# Binder recognition of a Kangiella GCN5-related N-acetyltransferase

The target is a GCN5-related N-acetyltransferase from Kangiella.

Target sequence: MVIGENSITSFESNQFCMRLITESDQSFYISLFTDSETMHHIGDPLNQSEAVKRFKKELTSSNQNPSKNMLWIITTEAEDKKMGLIGISQRSIFNGNWELGVILAKQAVDKGIAKEAIKSLTRKLLGKLKIDELYGRIKHKNYVSISMVKSLGFENYKNDEDYGYWVYKKKNWG

Starting minibinder: MSKVLKFFKEQFGSTRPFEEAADDFLDYLEERGISLTYEELLRLIDEEGDEAFELMKKYIESQGEDVEYLEEIYEKIKKFRR

The two are predicted to dock like this:
Amino acid sequence: MVIGENSITSFESNQFCMRLITESDQSFYISLFTDSETMHHIGDPLNQSEAVKRFKKELTSSNQNPSKNMLWIITTEAEDKKMGLIGISQRSIFNGNWELGVILAKQAVDKGIAKEAIKSLTRKLLGKLKIDELYGRIKHKNYVSISMVKSLGFENYKNDEDYGYWVYKKKNWG
Amino acid sequence: MSKVLKFFKEQFGSTRPFEEAADDFLDYLEERGISLTYEELLRLIDEEGDEAFELMKKYIESQGEDVEYLEEIYEKIKKFRR
């Protein structure tokens, strides 16, 4: 799967634009993944060196042919203000299926942005790629995210000590 | 749960760093005609120990790939097991 050739370089909702990451997004990426409050329900925050290395890997993998990872910046339409990241990655722990991830800046949480971005992404996938399911892991205490994915039609199919495991099947992409 | 995954969870609070390294390694092998599942990799590492992990690292290095992340994982596992 070639990112440029498959043309999911950008997509929109009424309020937000999602565009593929570029080198110019490095400082924003680092600010999210090094912040303990932002990472609270995701995992341990990275130090700056780790965040830089991960960003470079994300950027490089998004340019590979075929790509197994796509990461988009969520921005406001009016000011191109960076609100968060949404992405999908093929994962061996999901038997080669795609994992969906969303991370929002602190000022962007609890405003329906993640839900809107996910809906916009699935509408775009219907026309462009042969992806039928999106997977995710959500920490048990992340009640806001659990409520949001339930409202979208994700189905809980497995749980372990740390996470609930969710699948968003194409039949539920509405 | 695999011994290497238990080690990561106990020592680092997360299995994700290993899972991500495994994604890269399994993709690397598949591109070269070697098909191995995630669970088969876990079994090999658990059964062959440090030698299997070192071979995985050396193989990736021989292809010119960056193994810094795998080296960090290897050192963390080695400290736990010693």
């Amino acid at each position: 799967m070639v990112i440029g050739e498959n043309s999911i370089t950008s997509f929109e909702s009424n309020q937000f634009c999602m565009r593929l990451i570029t080198e110019s997004d490095q400082s924003f990426y680092i600010s999210l993944f090094t912040d303990s409050e932002t990472m609270h329900h995701i995992g341990d925050p990275l130090n700056q060196s780790e965040a830089v290395k991960r960003f470079k890997k994300e950027l490089t993998s998004s340019n590979q042919n075929p790509s197994k990872n796509m990461l988009w910046i969520i921005t406001t339409e009016a000011e191109d203000k960076k609100m968060g990241l949404i992405g999908i990655s093929q994962r061996s722990i999901f038997n080669g299926n795609w994992e969906l991830g969303v991370i929002l800046a602190k000022q962007a949480v609890d405003k329906g942005i993640a839900k809107e971005a996910i809906k916009s992404l699935t509408r775009k996938l219907l026309g462009k790629l042969k992806i039928d399911e999106l997977y995710g892991r959500i920490k048990h205490k992340n009640y806001v995210s659990i409520s949001m994915v339930k409202s979208l039609g994700f189905e809980n199919y497995k749980n372990d000590e740390d996470y609930g495991y969710w699948v968003y099947k194409k039949k539920n992409w509405g | 749960m695999s011994k290497v995954l238990k080690f990561f969870k106990e020592q680092f609070g997360s299995t994700r760093p290993f899972e991500e390294a495994a994604d890269d390694f399994l993709d690397y092998l598949e591109e070269r005609g070697i098909s191995l599942t995630y669970e088969e990799l876990l079994r090999l590492i658990d059964e062959e120990g440090d030698e299997a992990f070192e071979l995985m690292k050396k193989y990736i290095e021989s292809q010119g790939e960056d193994v810094e992340y795998l080296e960090e994982i290897y050192e963390k596992i080695k400290k736990f097991r010693r």

Every structure and every effect on binding described here is predicted by computation rather than measured.

## Design 1: E20Y and E65D

With E20Y and E65D, the binder outperforms the starting sequence in silico. In binder helix 2, position 20 trades a salt bridge with target R54 for tyrosine packing against target R91, whose long side chain offers a good surface for a ring. In a binder loop, E65 has no steady partner, whereas the shorter D65 pairs with target K53. Binder Q63 also settles against K53, while binder D27 loses its packing with target K68.

Either change could contribute to the gain. Both are kept, and this design becomes the reference, the best so far and the base for further changes.

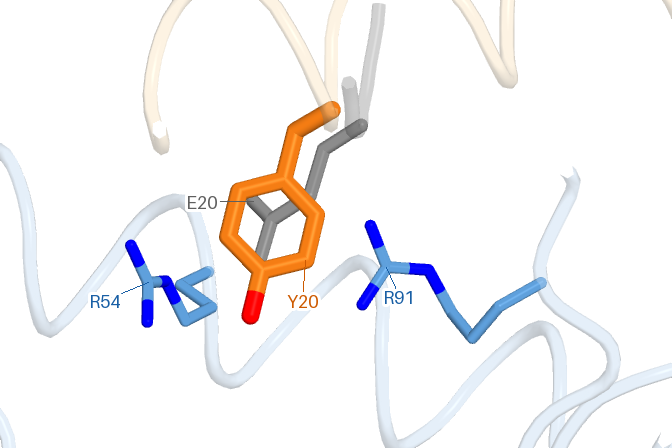
E20Y beside target R54 and R91, with the old side chain in gray, the new one in orange and target residues in blue. Only one of the repeated predictions is pictured each time, with dashes for its possible hydrogen bonds; only those that persist from model to model count as bonds in the text.

## Design 2: E19Q and Q63R

Predicted affinity is far lower with E19Q and Q63R. Position 19 in binder helix 2 still rests against target I93, but its salt bridge with target R137 becomes a neutral hydrogen bond. Binder loop residue 63 leaves target K53 to pack and pair with target E50. The new arginine may suit E50 yet sit poorly near the lysines of that target helix, although the two changes cannot be separated here. Neither is kept.

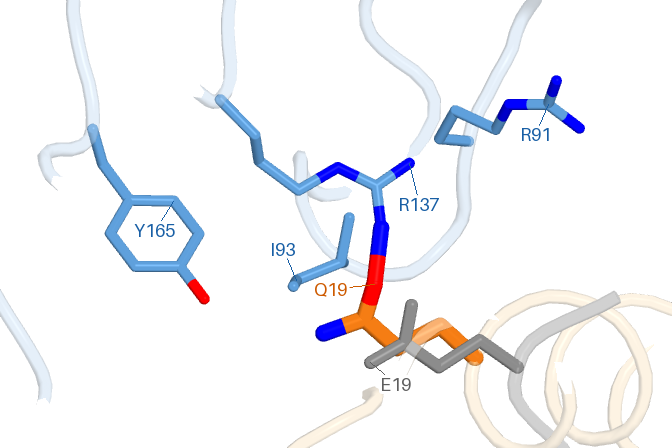
E19Q with target R91, I93, R137 and Y165.

## Design 3: D23S, E30D and Y38E

The combination of D23S, E30D and Y38E underperforms severely in silico, and no reliable binding arrangement emerges. In the reference, D23 of binder helix 2 forms a salt bridge with target R91 and hydrogen bonds to the side chain and backbone of target S92. Serine lacks the charge for that role. Y38 of binder helix 3 covers target S92 and I93, where glutamate is a poor substitute for a ring. Binder E30 only grazes target K68, so the other two changes are the likelier causes. The reference stands.

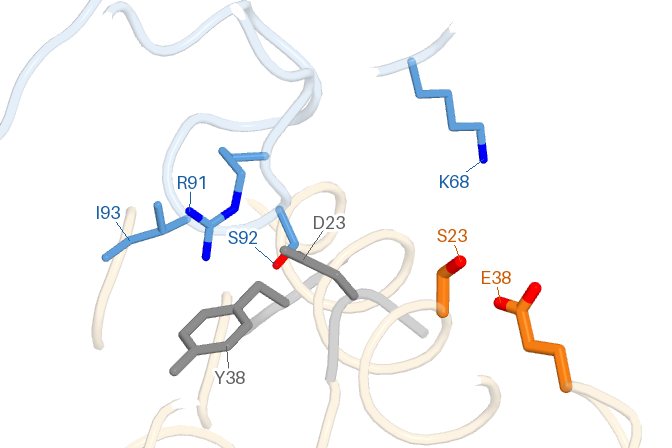
D23S and Y38E with target K68, R91, S92 and I93.

## Design 4: Y20E, Y38E and D50P

Together, Y20E, Y38E and D50P give a much lower predicted affinity. The binder can no longer be placed with confidence. It has lost the tyrosine lying against target R91 and the one lying against target S92 and I93, while D50, in binder helix 4, has no steady target contact to lose. Replacing both rings with charges is a plausible cause, though no change is isolated. All three are dropped.

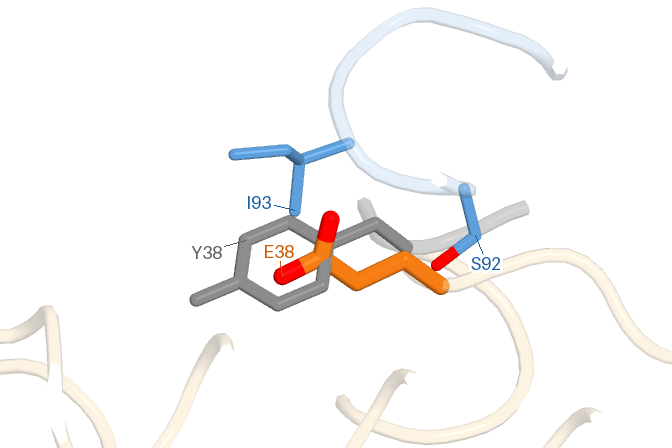
Y38E next to target S92 and I93.

## Design 5: K6R

K6R leaves predicted affinity about the same. Neither lysine nor arginine at this position in binder helix 1 engages the target steadily, and the positive charge is preserved. The reference keeps K6.

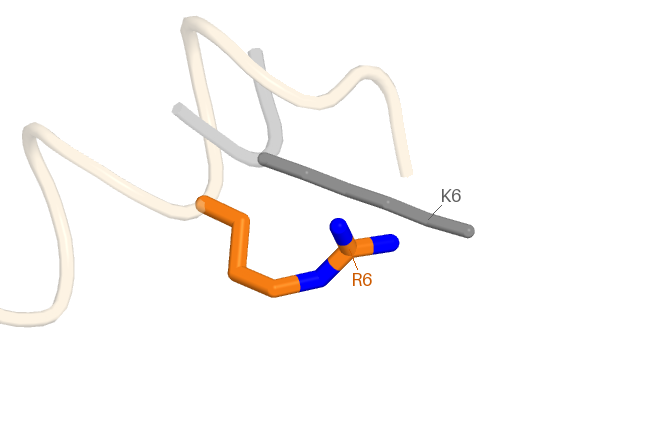
K6R, with no target residue close enough to be drawn.

## Design 6: D23T

On its own, D23T underperforms the reference by a wide margin in silico and leaves the binding mode uncertain. Threonine can hydrogen bond, but it cannot supply the charge that binder D23 presents to target R91, and its branched side chain is less favorable in a helix. The result suggests that a hydroxyl cannot replace a carboxylate that serves both R91 and target S92. It also shows that altering position 23 could be enough to explain design 3. D23 stays.

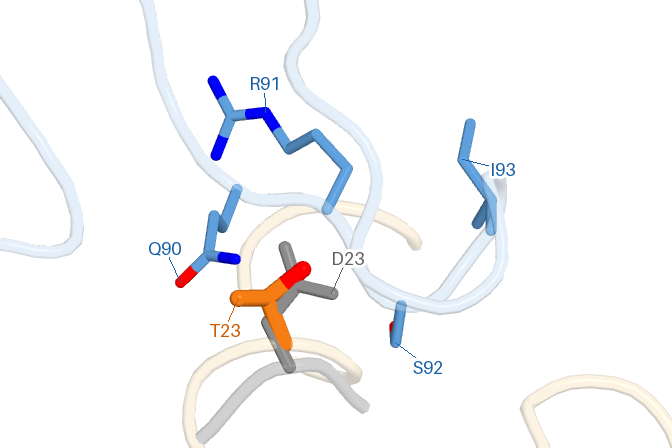
D23T among target Q90, R91, S92 and I93.

## Design 7: E19Y and Y20L

Pairing E19Y with Y20L lowers predicted affinity sharply. No dependable complex is obtained, so only the old contacts can guide interpretation. Tyrosine at binder position 19 removes the salt bridge with target R137 and may be too bulky beside target I93. Leucine at binder position 20 removes the ring that lies against target R91. The share of each is unresolved, and the reference is unchanged.

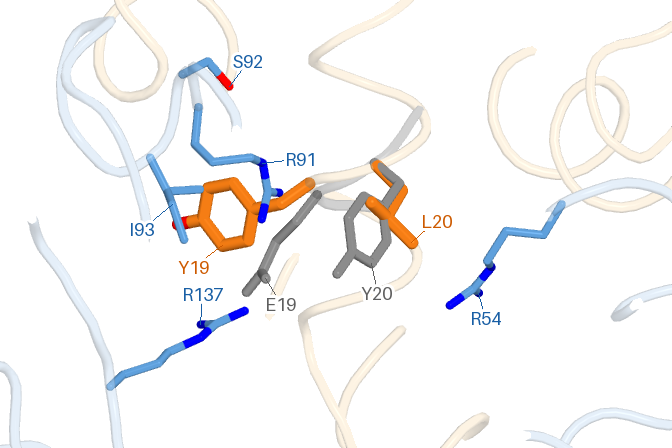
Y20L and E19Y, laid onto the earlier design's pose, with target R54, R91, S92, I93 and R137.

## Design 8: A22L

The single change A22L underperforms heavily in silico. A22, in binder helix 2, only brushes target S92, yet with leucine there the binder finds no convincing placement. The slight original contact does not explain so large a loss. Leucine may crowd the target loop or disturb the binder's own packing, and it is not kept.

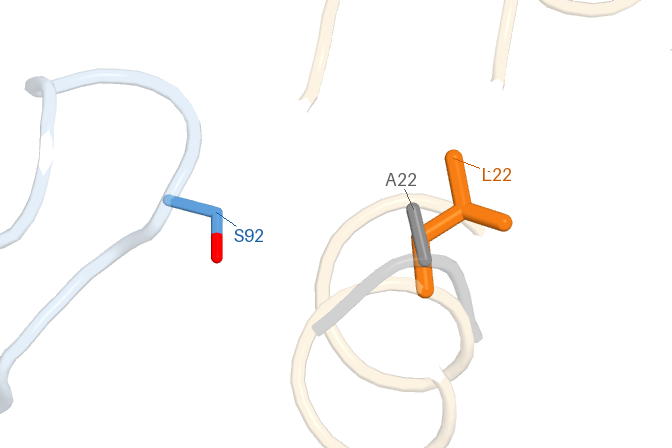
A22L beside target S92.

## Design 9: K9R, Y20L and G64S

With K9R, Y20L and G64S, predicted affinity is essentially unchanged. In binder helix 1, K9 pairs with target D162, and arginine extends that pairing to target E161. Binder L20 makes only glancing contact with target R54 and R91, and binder loop position 64 has no steady partner before or after.

The broader charge pairing may offset poorer packing at position 20. Since leucine is tolerated here, E19Y becomes the stronger suspect in design 7. The reference stays as it is.

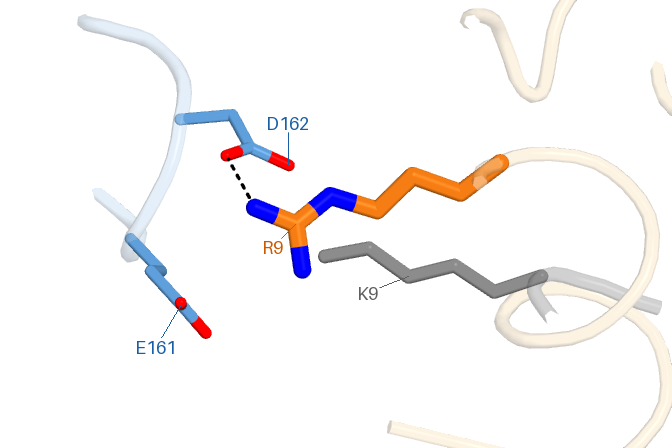
K9R with target E161 and D162.

## Design 10: Y20E

Reverting position 20 alone, Y20E, gives a lower predicted affinity. The binder gives up its packing against target R91 and recovers the salt bridge with target R54. Binder R16 pairs with target E99 but also comes near the like charge of R54, and binder E19 pairs with R91. The added salt bridges apparently do not repay the lost ring contact, which supports a role for tyrosine in design 1. Y20 is retained.

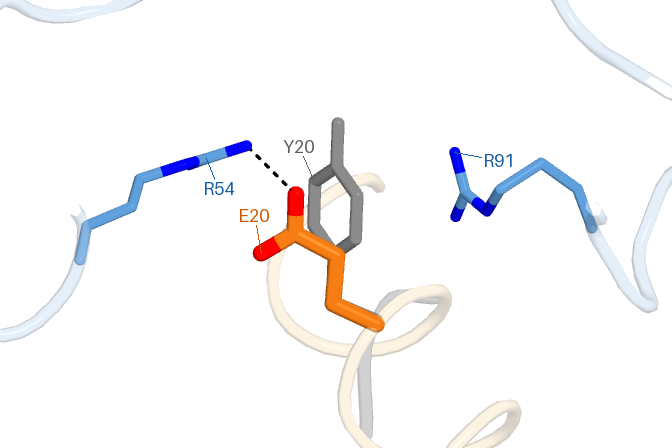
Y20E with target R54 and R91.

## Design 11: Y20E, S35E and E75K

When Y20E is joined by S35E and E75K, the design performs about level with the reference in silico. Binder E20 again pairs with target R54, and binder E19 with target R91. Position 35, in a binder loop, and position 75, in helix 5, make no steady target contact in either form. The contacts do not explain why the penalty of design 10 disappears, but the advantage of Y20 evidently depends on context. None of these changes is adopted.

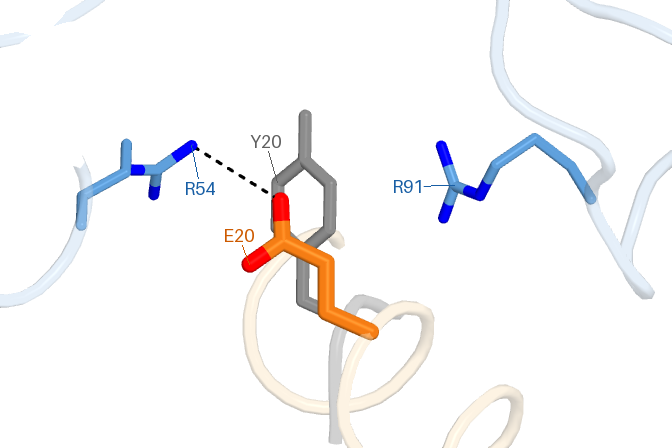
Y20E, in the three-change design, near target R54 and R91.

## Design 12: A22V, E48L and D50P

The set A22V, E48L and D50P outperforms the reference in silico. Binder V22, like alanine, just skims target S92, and binder positions 48 and 50, in helices 3 and 4, still have no steady target partner. The new contacts arise elsewhere: binder R16 pairs with target E99 and lies against target R137, and binder Q63 rests on target E50.

The changes may adjust how the helices sit, though none can be credited individually. Valine is accommodated at 22 where the larger leucine is not, and D50P looks an unlikely cause of the loss in design 4. This design becomes the reference.

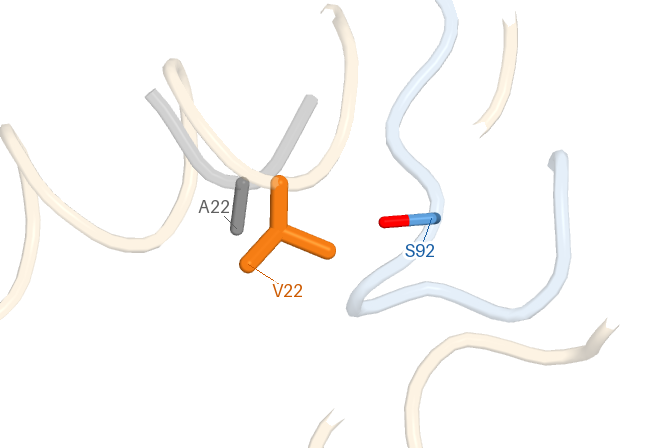
A22V beside target S92.

## Design 13: E19K and Y20E

Predicted affinity falls steeply with E19K and Y20E, and the model cannot settle on a trustworthy complex. Binder E19 pairs with target R137 and touches target I93, so lysine would bring a long, positive side chain toward an arginine. Binder Y20 also gives up its ring contact with target R91. Because Y20E costs less or nothing in designs 10 and 11, the charge reversal is probably the larger problem. Both changes are discarded.

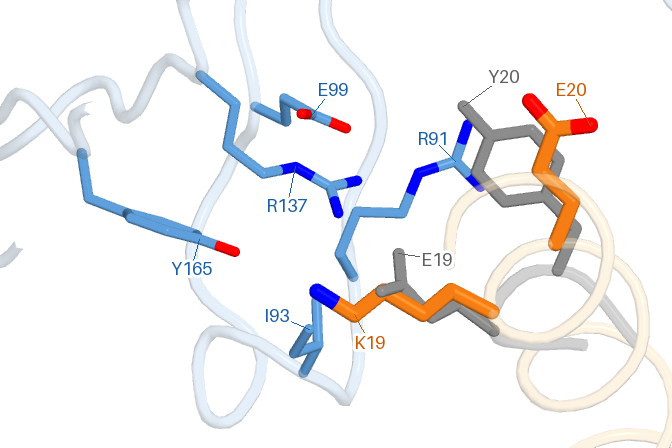
E19K and Y20E, laid onto the earlier design's pose, with target R91, I93, E99, R137 and Y165.

## Design 14: D65E

D65E, a return to the starting residue, underperforms markedly in silico. Binder D65 packs and pairs with target K53, whereas glutamate holds no steady contact and the binder shifts. Packing is lost between binder R16 and target R137, binder E19 and target I93, and binder Q63 and target E50. New salt bridges from binder E19 to target R91 and binder D24 to target K57 do not compensate, and R16 approaches the like charge of R91.

Since the charge at 65 is the same, side-chain length and loop geometry seem to be what matter. The reference keeps D65.

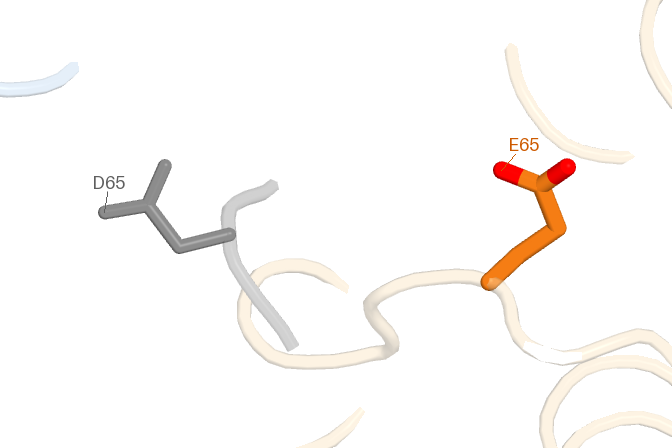
D65E, with the old binder laid onto the new pose and no target residue close enough to be drawn.

## Design 15: E19S

E19S gives a far higher predicted affinity. Serine gives up the packing with target I93 and replaces the salt bridge to target R137 with a hydrogen bond. Further along the interface, binder M1 meets target E161, and binder K9 exchanges its salt bridge with target D162 for packing there and a hydrogen bond to the E161 backbone.

A small side chain may let the binder seat better against this acidic loop. Glutamine also hydrogen bonds to R137, but it, tyrosine and lysine are all larger and appear only in designs that underperform, albeit alongside other changes. Negative charge is evidently not required at 19, and E19S enters the reference.

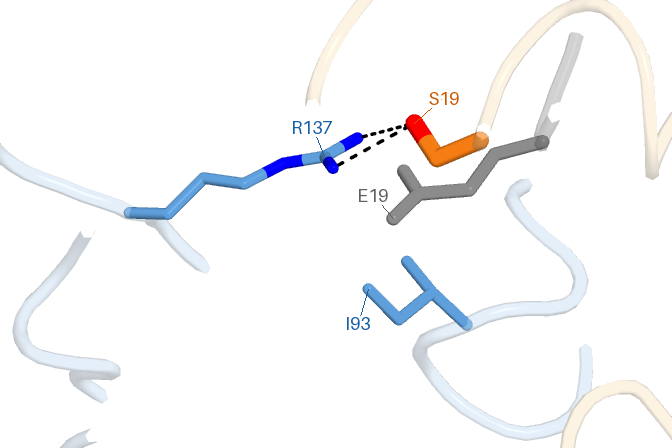
E19S with target I93 and R137.

## Design 16: R16Q and L26A

With R16Q and L26A, both in binder helix 2, the design underperforms greatly in silico. R16 pairs with target E99, hydrogen bonds to the backbone of target R137 and lies along that residue despite their like charges. Glutamine keeps only the packing. Backbone hydrogen bonds from binder G13 to target K139 and binder T15 to target D162 vanish, and binder K9 trades its bond to the target E161 backbone for a salt bridge with D162.

Binder position 26 barely reaches target S92 in either form. The contacts thus point to R16Q, although L26A could also weaken the binder's core. Neither is carried forward.

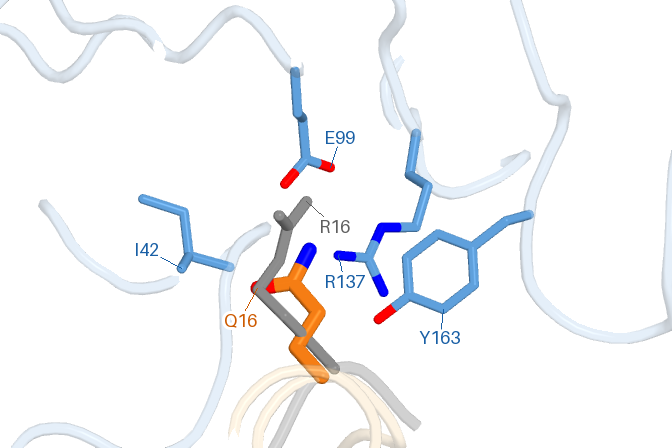
R16Q with target I42, E99, R137 and Y163.

## Design 17: S14R

Predicted affinity is much lower with S14R, which leaves the binder without a well-defined position on the target. S14 sits in the binder loop before helix 2, lightly touching target I42, K139, D162 and Y163. Arginine might pair with D162, but it probably does not fit among so many neighbors and would add positive charge beside K139. The change is not kept.

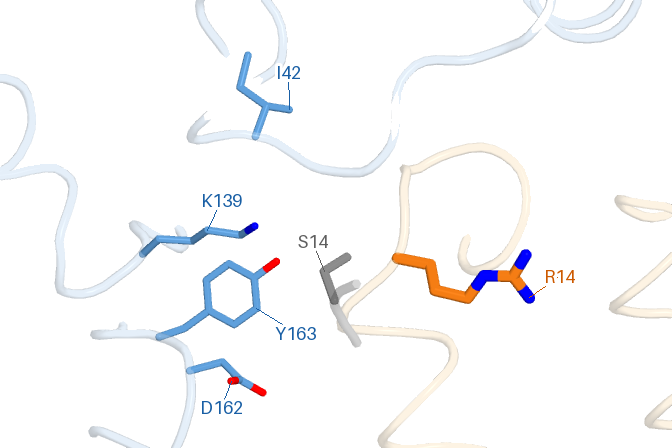
S14R among target I42, K139, D162 and Y163.

## The resulting binder

The best design overall is design 15, which carries E19S, E20Y, A22V, E48L, D50P and E65D. It far outperforms the starting binder in silico, and its interface is predicted with confidence.

Final sequence: MSKVLKFFKEQFGSTRPFSYAVDDFLDYLEERGISLTYEELLRLIDELGPEAFELMKKYIESQGDDVEYLEEIYEKIKKFRR

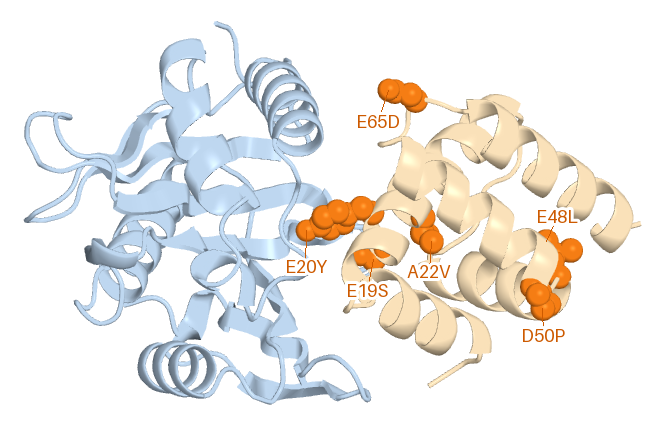
The whole final complex, with the target in pale blue, the binder in pale orange and side chains that differ from the start as orange spheres.

## What the predictions favor

Binder helix 2 carries the center of the interface. The predictions favor aspartate at 23, facing target R91 and S92, and a small serine at 19, bonding to target R137. Arginine appears to suit position 16, where it reaches target E99 and the R137 backbone. Tyrosine at 20, against R91, is preferred, though alternatives are tolerated in some combinations. Binder Y38 covers target S92 and I93, and binder D27 pairs with target K68, but neither is tested alone.

On one flank, binder M1, K9 and T15 meet the target's E161–D162 loop, while the backbone of binder G13 bonds to target K139. This approach seems to need a small residue at binder position 14. On the other flank, the short acid D65 pairs with target K53 and K57, and the neutral binder Q63 lies along target E50 and K53.

The predictions argue against arginine at binder position 14, leucine at 22, a small hydroxyl residue at 23 and glutamate at 65, and less directly against bulk or positive charge at 19. Additional salt bridges alone are no guide to higher predicted affinity: this target appears to favor charges of the proper reach, with side chains compact enough to let the binder sit close.